# Reading the interface between a minibinder and a bacterial amidase

The target is a bacterial amidase of the nicotinamidase family, or possibly one domain of it. The site is a patch of loops and helices where nonpolar side chains lie among several glutamates.

Target sequence: MKNKLIIVIDMLNGFAKFGPLASENVNKIIPGIYKKLSRGDDVIFIADAHSEEDLEMQIYPLHCAINSQEAEIVEELQEFVNSDNLYYKNTTNAFWELLQKRDSKNNSHIFEKYDQFELMGCCTDICVLQLALSMRTYFNKISMNKDIVVDSSLVATFDSPNHNAKEFHDFALKVMQQAGIKII

Starting binder, 93 residues: SDRERRREREEEVEREIQRMFQEYYHELMEVETIEELFEVLKEMLKEFFEMLKEVIREFGVKDSKALKQLLPSRESFEAYFRHTLKKLIKRQQ

This is the structural model for those sequences.
């Protein structure tokens, strides 16, 4: 029987609702994510949490500052969040935080506990892509035959003058698929 | 139905608020002087209070999704404004 973990990436007010990096494209995937989480699979949440001194804030406008409303998981998904399943990152790639995370009771690693990982949230071509590729290459390196799945309707990225959301979203999905991630 | 039209109208206003603040965030990213920074703040506050009056008049204060979008958006702008101000002050030193 396959054990499945859902990883919800950066479904924060600062990416979906308000703030300099918020996008309606991200807001629009919330209902689909809610429906998927309602099925009862195990889930963890990844949340950007920045200080002004983070090196990444030299590239991005200040966003999702620690203790701000931007850094909170969107209200619609809060019922699925608890003290044990919320993980913070201060870079675009959650892999580093997840790689270090072990169950304090039995020292088992989260990557060992599950057979399949479904990634969803934002942004398709940044935090989702980076985690997916890092997990895929890590599993390959240590010969862990684990599935990584992305539902194309449950990931989103933003529009800006130098960043066409559809183009970057579609390309990121192609990159993930070529790397051996299951795109559905 | 009148209820469906009101809900759709409120969703339109939520998107309008988001677009309004995105323009102000872009302006903040481009300021080069403290004078320009405070000019952006002045323009934002003017539009914010007009939008606040319209949101309250049209949707009220109780359980308004438009208000739940508008108020945190101002707080986010102020946080980014303060961060930008610190950068500009440090650059002059």
């Amino acid at each position: 029987m396959k054990n499945k973990l859902i990883i919800v990436i950066d479904m924060l007010n600062g990416f979906a609702k308000f703030g300099p990096l918020a996008s309606e494209n991200v807001n629009k995937i919330i209902p689909g994510i809610y429906k998927k989480l309602s099925r009862g699979d195990d889930v963890i949440f990844i949340a950007d949490a920045h200080s002004e001194e983070d090196l990444e804030m030299q590239i991005y406008p200040l966003h999702c500052a620690i203790n701000s409303q931007e850094a909170e998981i969107v209200e619609e998904l809060q019922e699925f969040v608890n003290s044990d399943n919320l993980y913070y990152k201060n870079t675009t790639n959650a892999f580093w935080e997840l790689l270090q995370k072990r169950d304090s009771k039995n020292n088992s690693h989260i990557f060992e506990k599950y057979d399949q990982f479904e990634l969803m949230g934002c942004c398709t071509d940044i935090c989702v892509l980076q985690l997916a590729l890092s997990m895929r290459t890590y599993f390959n390196k240590i010969s862990m035959n684990k599935d990584i799945v992305v539902d194309s309707s449950l990931v989103a990225t933003f529009d800006s003058p130098n960043h066409n959301a559809k183009e970057f979203h579609d390309f990121a999905l192609k990159v993930m698929q070529q790397a051996g991630i299951k795109i559905i | 139905s009148d209820r469906e039209r009101r809900r759709e109208r409120e969703e339109e206003v939520e998107r309008e608020i988001q677009r309004m603040f995105q323009e102000y965030y872009h302006e903040l990213m481009e300021v080069e002087t403290i004078e320009e920074l405070f000019e952006v703040l002045k323009e934002m506050l003017k539009e914010f209070f007009e939008m606040l009056k319209e949101v309250i008049r049209e949707f009220g204060v109780k359980d308004s999704k438009a208000l739940k979008q508008l108020l945190p958006s101002r707080e986010s702008f102020e946080a980014y404004f303060r961060h930008t101000l610190k950068k500009l002050i440090k650059r002059q030193q």

The binder meets the site with helices 1 and 3, which contact target residues including Phe18, Gly19, Pro20, Pro61, Leu62 and Glu70. Every mutation below is in the binder, and each mutant is built on the running best, initially the starting design. All structures and outcomes here are computed predictions, unverified by experiment.

## 1. Ser73Phe

How does Ser73Phe compare with the running best in affinity?

Prediction: It falls far short. Binder Ser73, on helix 3, only grazes target Phe18, and with phenylalanine there the binder has no reliable placement. The position may lack room for a ring.

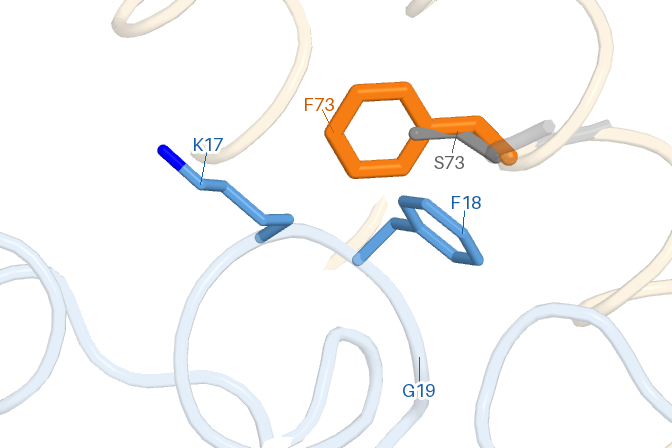
Ser73Phe, with the old side chain gray, the new one orange, and target Lys17, Phe18 and Gly19 blue. These views use one predicted model apiece and draw its polar contacts as dashes; the text counts only contacts that most of the models share.

## 2. Ser73Tyr

What is the expected effect of Ser73Tyr on binding?

Prediction: It is expected to diminish binding. The serine's light touch on target Phe18 again gives way to an uncertain pose. Crowding could account for both aromatic mutants, though the contacts do not explain why tyrosine costs less.

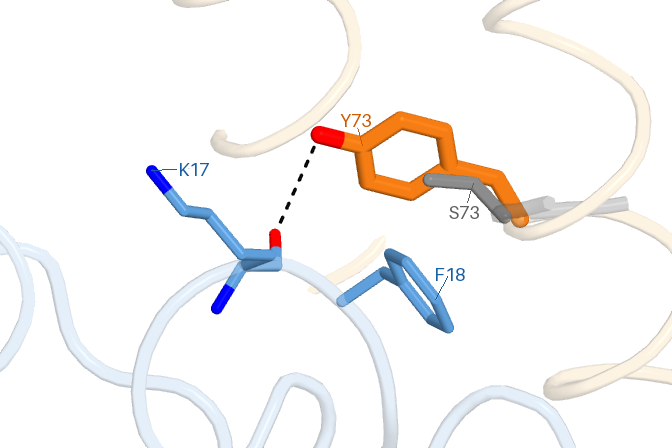
Ser73Tyr beside target Lys17 and Phe18.

## 3. Tyr25Lys and Ser73Glu

Would Tyr25Lys with Ser73Glu make a stronger or a weaker candidate?

Prediction: Much weaker, it seems. Binder Tyr25, on helix 1, rests against target Gly19 and Pro20. This mutant exchanges that ring for a flexible, charged chain and adds an acid near target Phe18. No dependable pose results, and either mutation could be responsible.

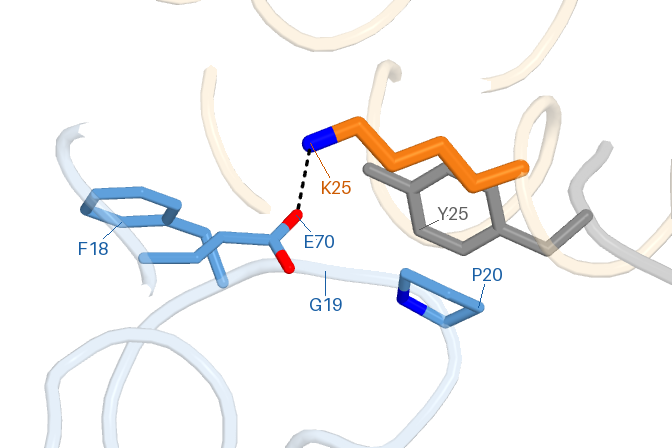
Tyr25Lys with target Phe18, Gly19, Pro20 and Glu70.

## 4. Ser76Ala

How does Ser76Ala measure up against the running best?

Prediction: It falls short. Binder Ser76, on helix 3, lies against target Glu70 and hydrogen-bonds to it. Alanine leaves the docking uncertain, and since it lacks only the hydroxyl, that bond probably matters.

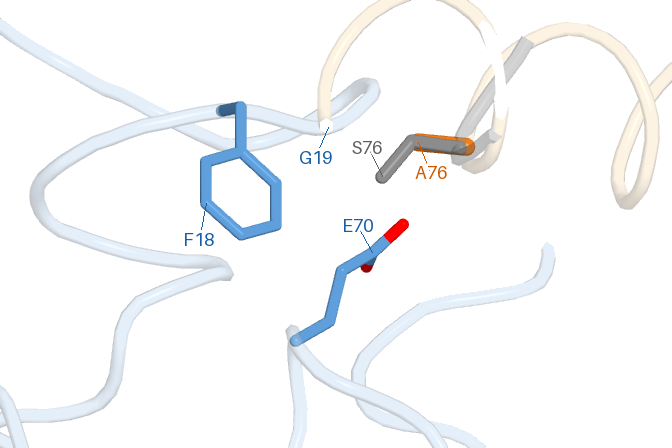
Ser76Ala near target Phe18, Gly19 and Glu70.

## 5. Ser76Asp

What should Ser76Asp do to binding?

Prediction: It is expected to diminish binding sharply. A hydrogen-bond donor to target Glu70 becomes a negative charge, and no convincing complex emerges. Repulsion between the two carboxylates would explain why this fares worse than alanine.

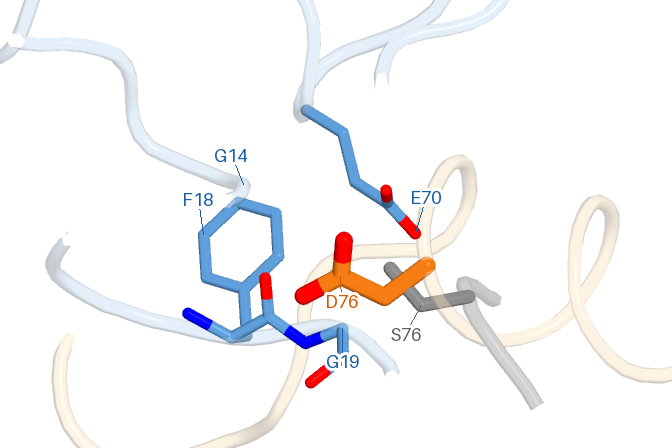
Ser76Asp laid onto the earlier pose, with target Gly14, Phe18, Gly19 and Glu70.

## 6. Gln69Tyr and Ser76Val

Is the mutant carrying Gln69Tyr and Ser76Val stronger or weaker?

Prediction: Weaker, it seems. On helix 3, binder Gln69 hydrogen-bonds to the backbone of target Lys17, whereas tyrosine simply leans on that residue. Binder Val76 touches target Phe18 and Glu70 but cannot make serine's hydrogen bond.

Elsewhere, binder Gln22 gains contact with target Pro20 and binder Tyr80 with target Leu62, while binder Arg15 leaves target Glu24. The added packing apparently fails to repay the losses, though the two mutations cannot be judged separately.

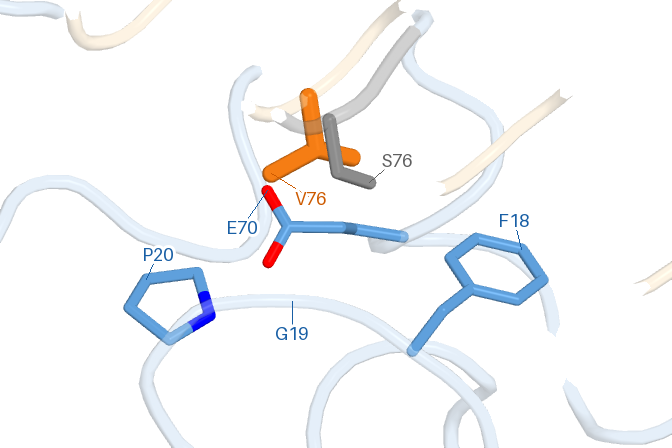
Ser76Val with target Phe18, Gly19, Pro20 and Glu70.

## 7. Tyr25Asp

Where does Tyr25Asp stand relative to the running best?

Prediction: It falls far below it. The ring covering target Gly19 and Pro20 is gone, and the binder cannot be placed with confidence. A short, charged side chain probably makes a poor cover for this largely nonpolar loop.

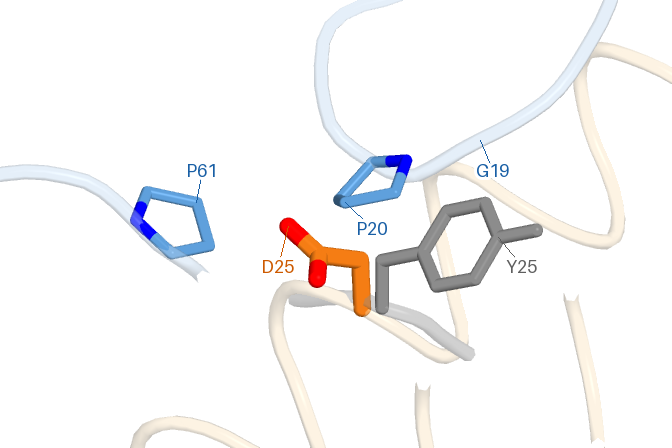
Tyr25Asp overlaid on the earlier pose, beside target Gly19, Pro20 and Pro61.

## 8. Tyr80Trp

What effect is Tyr80Trp likely to have?

Prediction: It is expected to weaken binding greatly. Binder Tyr80, on helix 3, sits against target Pro20 and Pro61, but the tryptophan mutant finds no clear pose. Aromatic rings often pair well with proline, so the trouble may be tryptophan's size or shape.

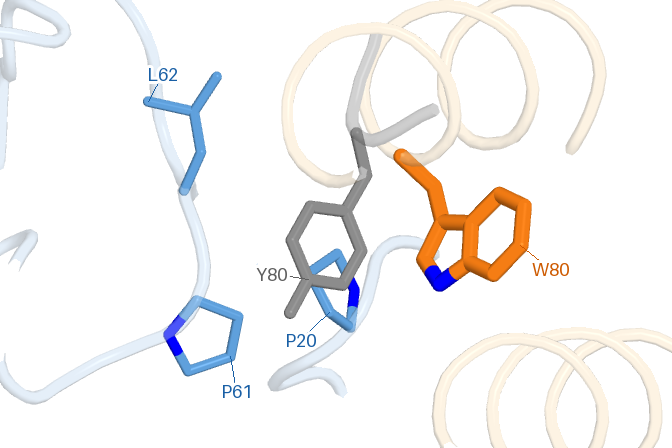
Tyr80Trp laid onto the earlier pose, with target Pro20, Pro61 and Leu62.

## 9. Tyr25His and Ala79His

Would Tyr25His with Ala79His give a stronger or a weaker candidate?

Prediction: Far weaker, it appears. A smaller, more polar ring replaces the tyrosine on target Gly19 and Pro20. Binder Ala79, which brushes target Leu62 from helix 3, becomes bulkier. The pose is unreliable, and poorer packing, crowding or both could be the cause.

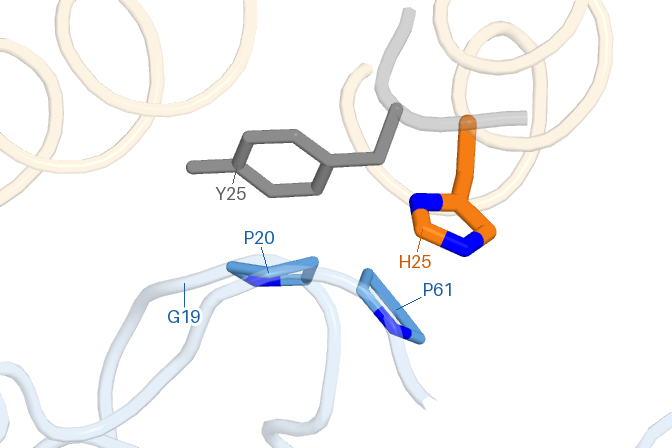
Tyr25His superimposed on the earlier pose, near target Gly19, Pro20 and Pro61.

## 10. Tyr25Gln

How does Tyr25Gln compare with the running best?

Prediction: It trails by a wide margin. Packing on target Gly19 and Pro20 again gives way to uncertain docking. Glutamine is neutral, so charge alone cannot explain the results at this position. The loop seems to need a broad, nonpolar face.

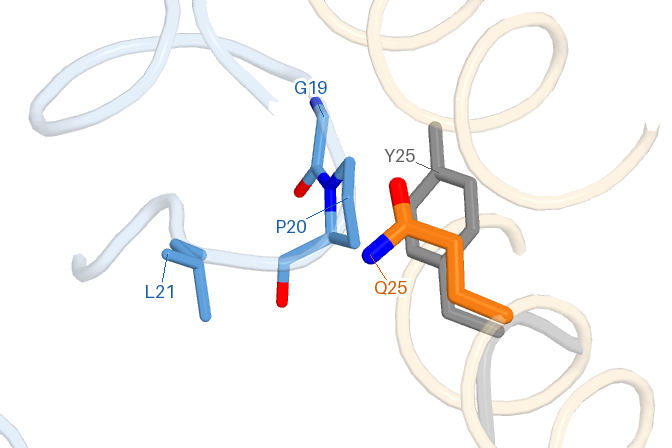
Tyr25Gln laid onto the earlier pose, with target Gly19, Pro20 and Leu21.

## 11. Tyr80Leu

What is the expected effect of Tyr80Leu?

Prediction: It is expected to enhance binding, and this mutant becomes the running best. Leucine keeps the contact with target Pro20 but loses target Pro61, and binder Arg15 no longer rests on target Glu24. These losses do not explain the gain. Taken with the tryptophan result, it suggests that a compact nonpolar side chain fits more easily here.

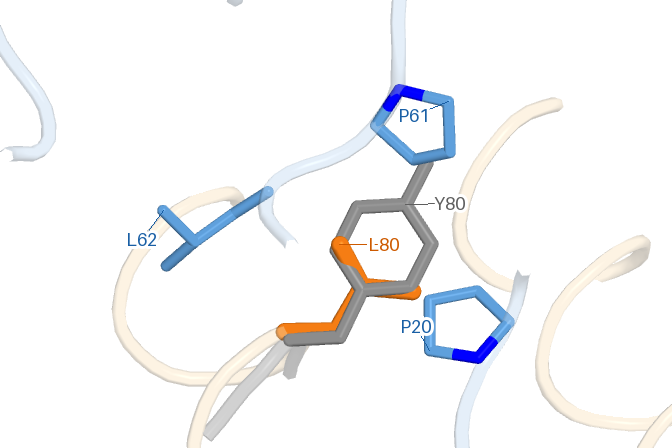
Tyr80Leu beside target Pro20, Pro61 and Leu62.

## 12. Gln18Phe and Tyr25Phe

Does adding Gln18Phe and Tyr25Phe make the candidate stronger or weaker?

Prediction: Stronger, it seems, and both join Tyr80Leu in the running best. On helix 1, binder Gln18 only skims target Lys17, Ala22, Ser23 and Glu24. Phenylalanine settles against target Lys17, Ala22 and Glu24, plausibly using the alanine's methyl group and the carbon stems of the charged residues.

Binder Phe25 still covers target Gly19 and Pro20, so that contact needs no hydroxyl. Binder Gln22 loses its hydrogen bond to the backbone of target Gly19. Neither mutation is tested alone, so the credit belongs to the pair.

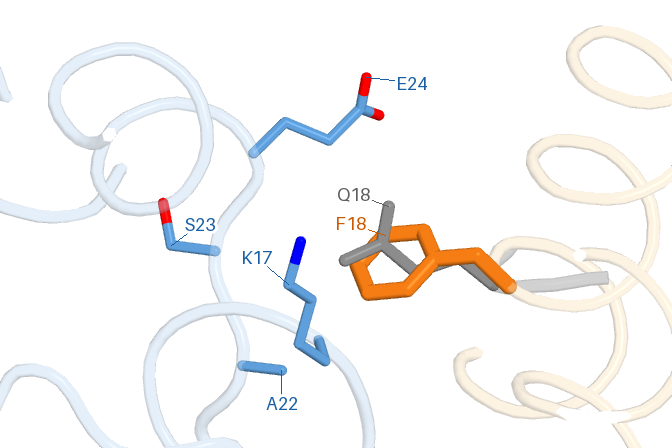
Gln18Phe with target Lys17, Ala22, Ser23 and Glu24.

## 13. Leu80Lys and His83Asn

How does Leu80Lys with His83Asn fare against the running best?

Prediction: It falls far short. In the running best, binder Leu80 now reaches both target Pro20 and Pro61, while binder His83, also on helix 3, lies against target Leu62. The mutant has no trustworthy pose. Burying a charge beside the prolines could be costly, as could losing the histidine ring.

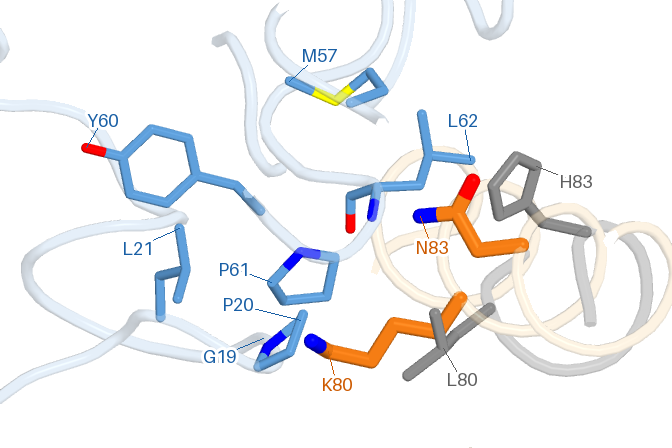
Leu80Lys and His83Asn laid onto the earlier pose, with target residues including Pro20, Pro61 and Leu62.

## 14. Phe18Gln and His83Arg

What should Phe18Gln and His83Arg together do to binding?

Prediction: They are expected to diminish it greatly. The binder gives up one ring on target Lys17, Ala22 and Glu24 and another on target Leu62, and its placement becomes doubtful. Earlier designs dock with binder Gln18, which casts suspicion on the long, charged arginine without isolating its effect.

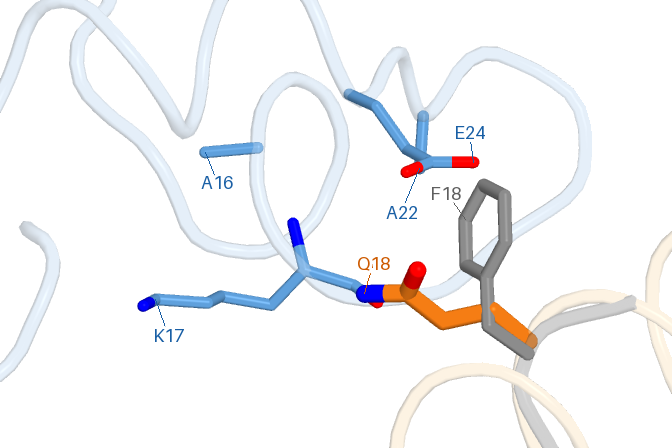
Phe18Gln overlaid on the earlier pose, near target Ala16, Lys17, Ala22 and Glu24.

## 15. Gln22Ser

Would Gln22Ser be a stronger or a weaker candidate?

Prediction: Neither; it seems about equivalent, and the running best stays. Binder Gln22, on helix 1, by now only brushes target Gly19, Pro20 and Ala22, so there is probably little to lose. Serine makes no lasting contact, while binder Lys87 gains a hydrogen bond to the backbone of target Met57.

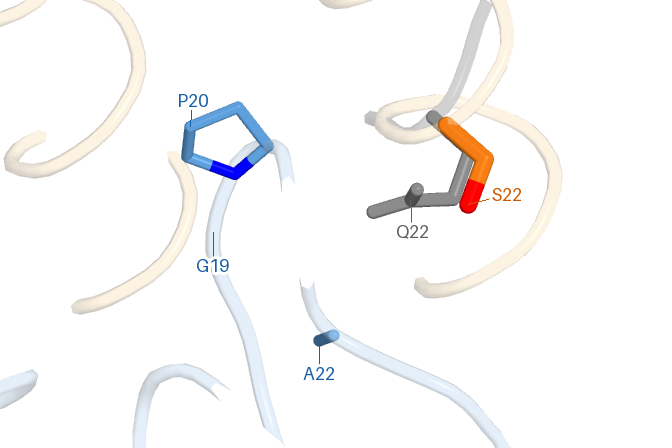
Gln22Ser near target Gly19, Pro20 and Ala22.

## What this target wants

The overall best is mutant 12, which carries Gln18Phe, Tyr25Phe and Tyr80Leu and is predicted to bind far better than the start, with a confidently modelled interface.

Final sequence: SDRERRREREEEVEREIFRMFQEYFHELMEVETIEELFEVLKEMLKEFFEMLKEVIREFGVKDSKALKQLLPSRESFEALFRHTLKKLIKRQQ

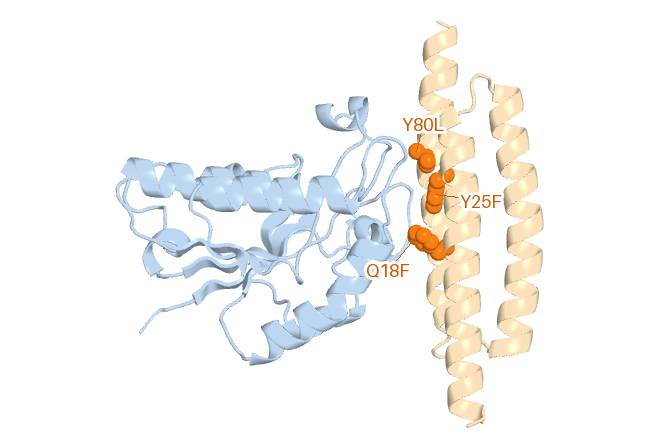
The final complex, with the target pale blue, the binder pale orange, and side chains that differ from the start as orange spheres.

The predictions favor a nonpolar core of well-sized side chains: binder Phe18 on target Lys17, Ala22 and Glu24, binder Phe25 over target Gly19 and Pro20, and binder Leu80 against target Pro20 and Pro61. Binder Met29 and His83 extend the packing to target Pro61 and Leu62, respectively.

Around this core, they favor a small hydrogen-bond donor, binder Ser76, facing target Glu70. The final model also has hydrogen bonds from binder Gln69 to the backbone of target Lys17 and between binder Glu75 and target Gln69. Salt bridges join binder Lys68 to target Glu75 and binder Lys86 to target Glu52, though none of these last four contacts is tested alone.

On the binder, the predictions argue against aromatic bulk at position 73, alanine or aspartate at 76, tryptophan at 80, and polar replacements for the ring at 25. Lysine at 80 and replacements for His83 also look unfavorable, although that evidence comes only from double mutants.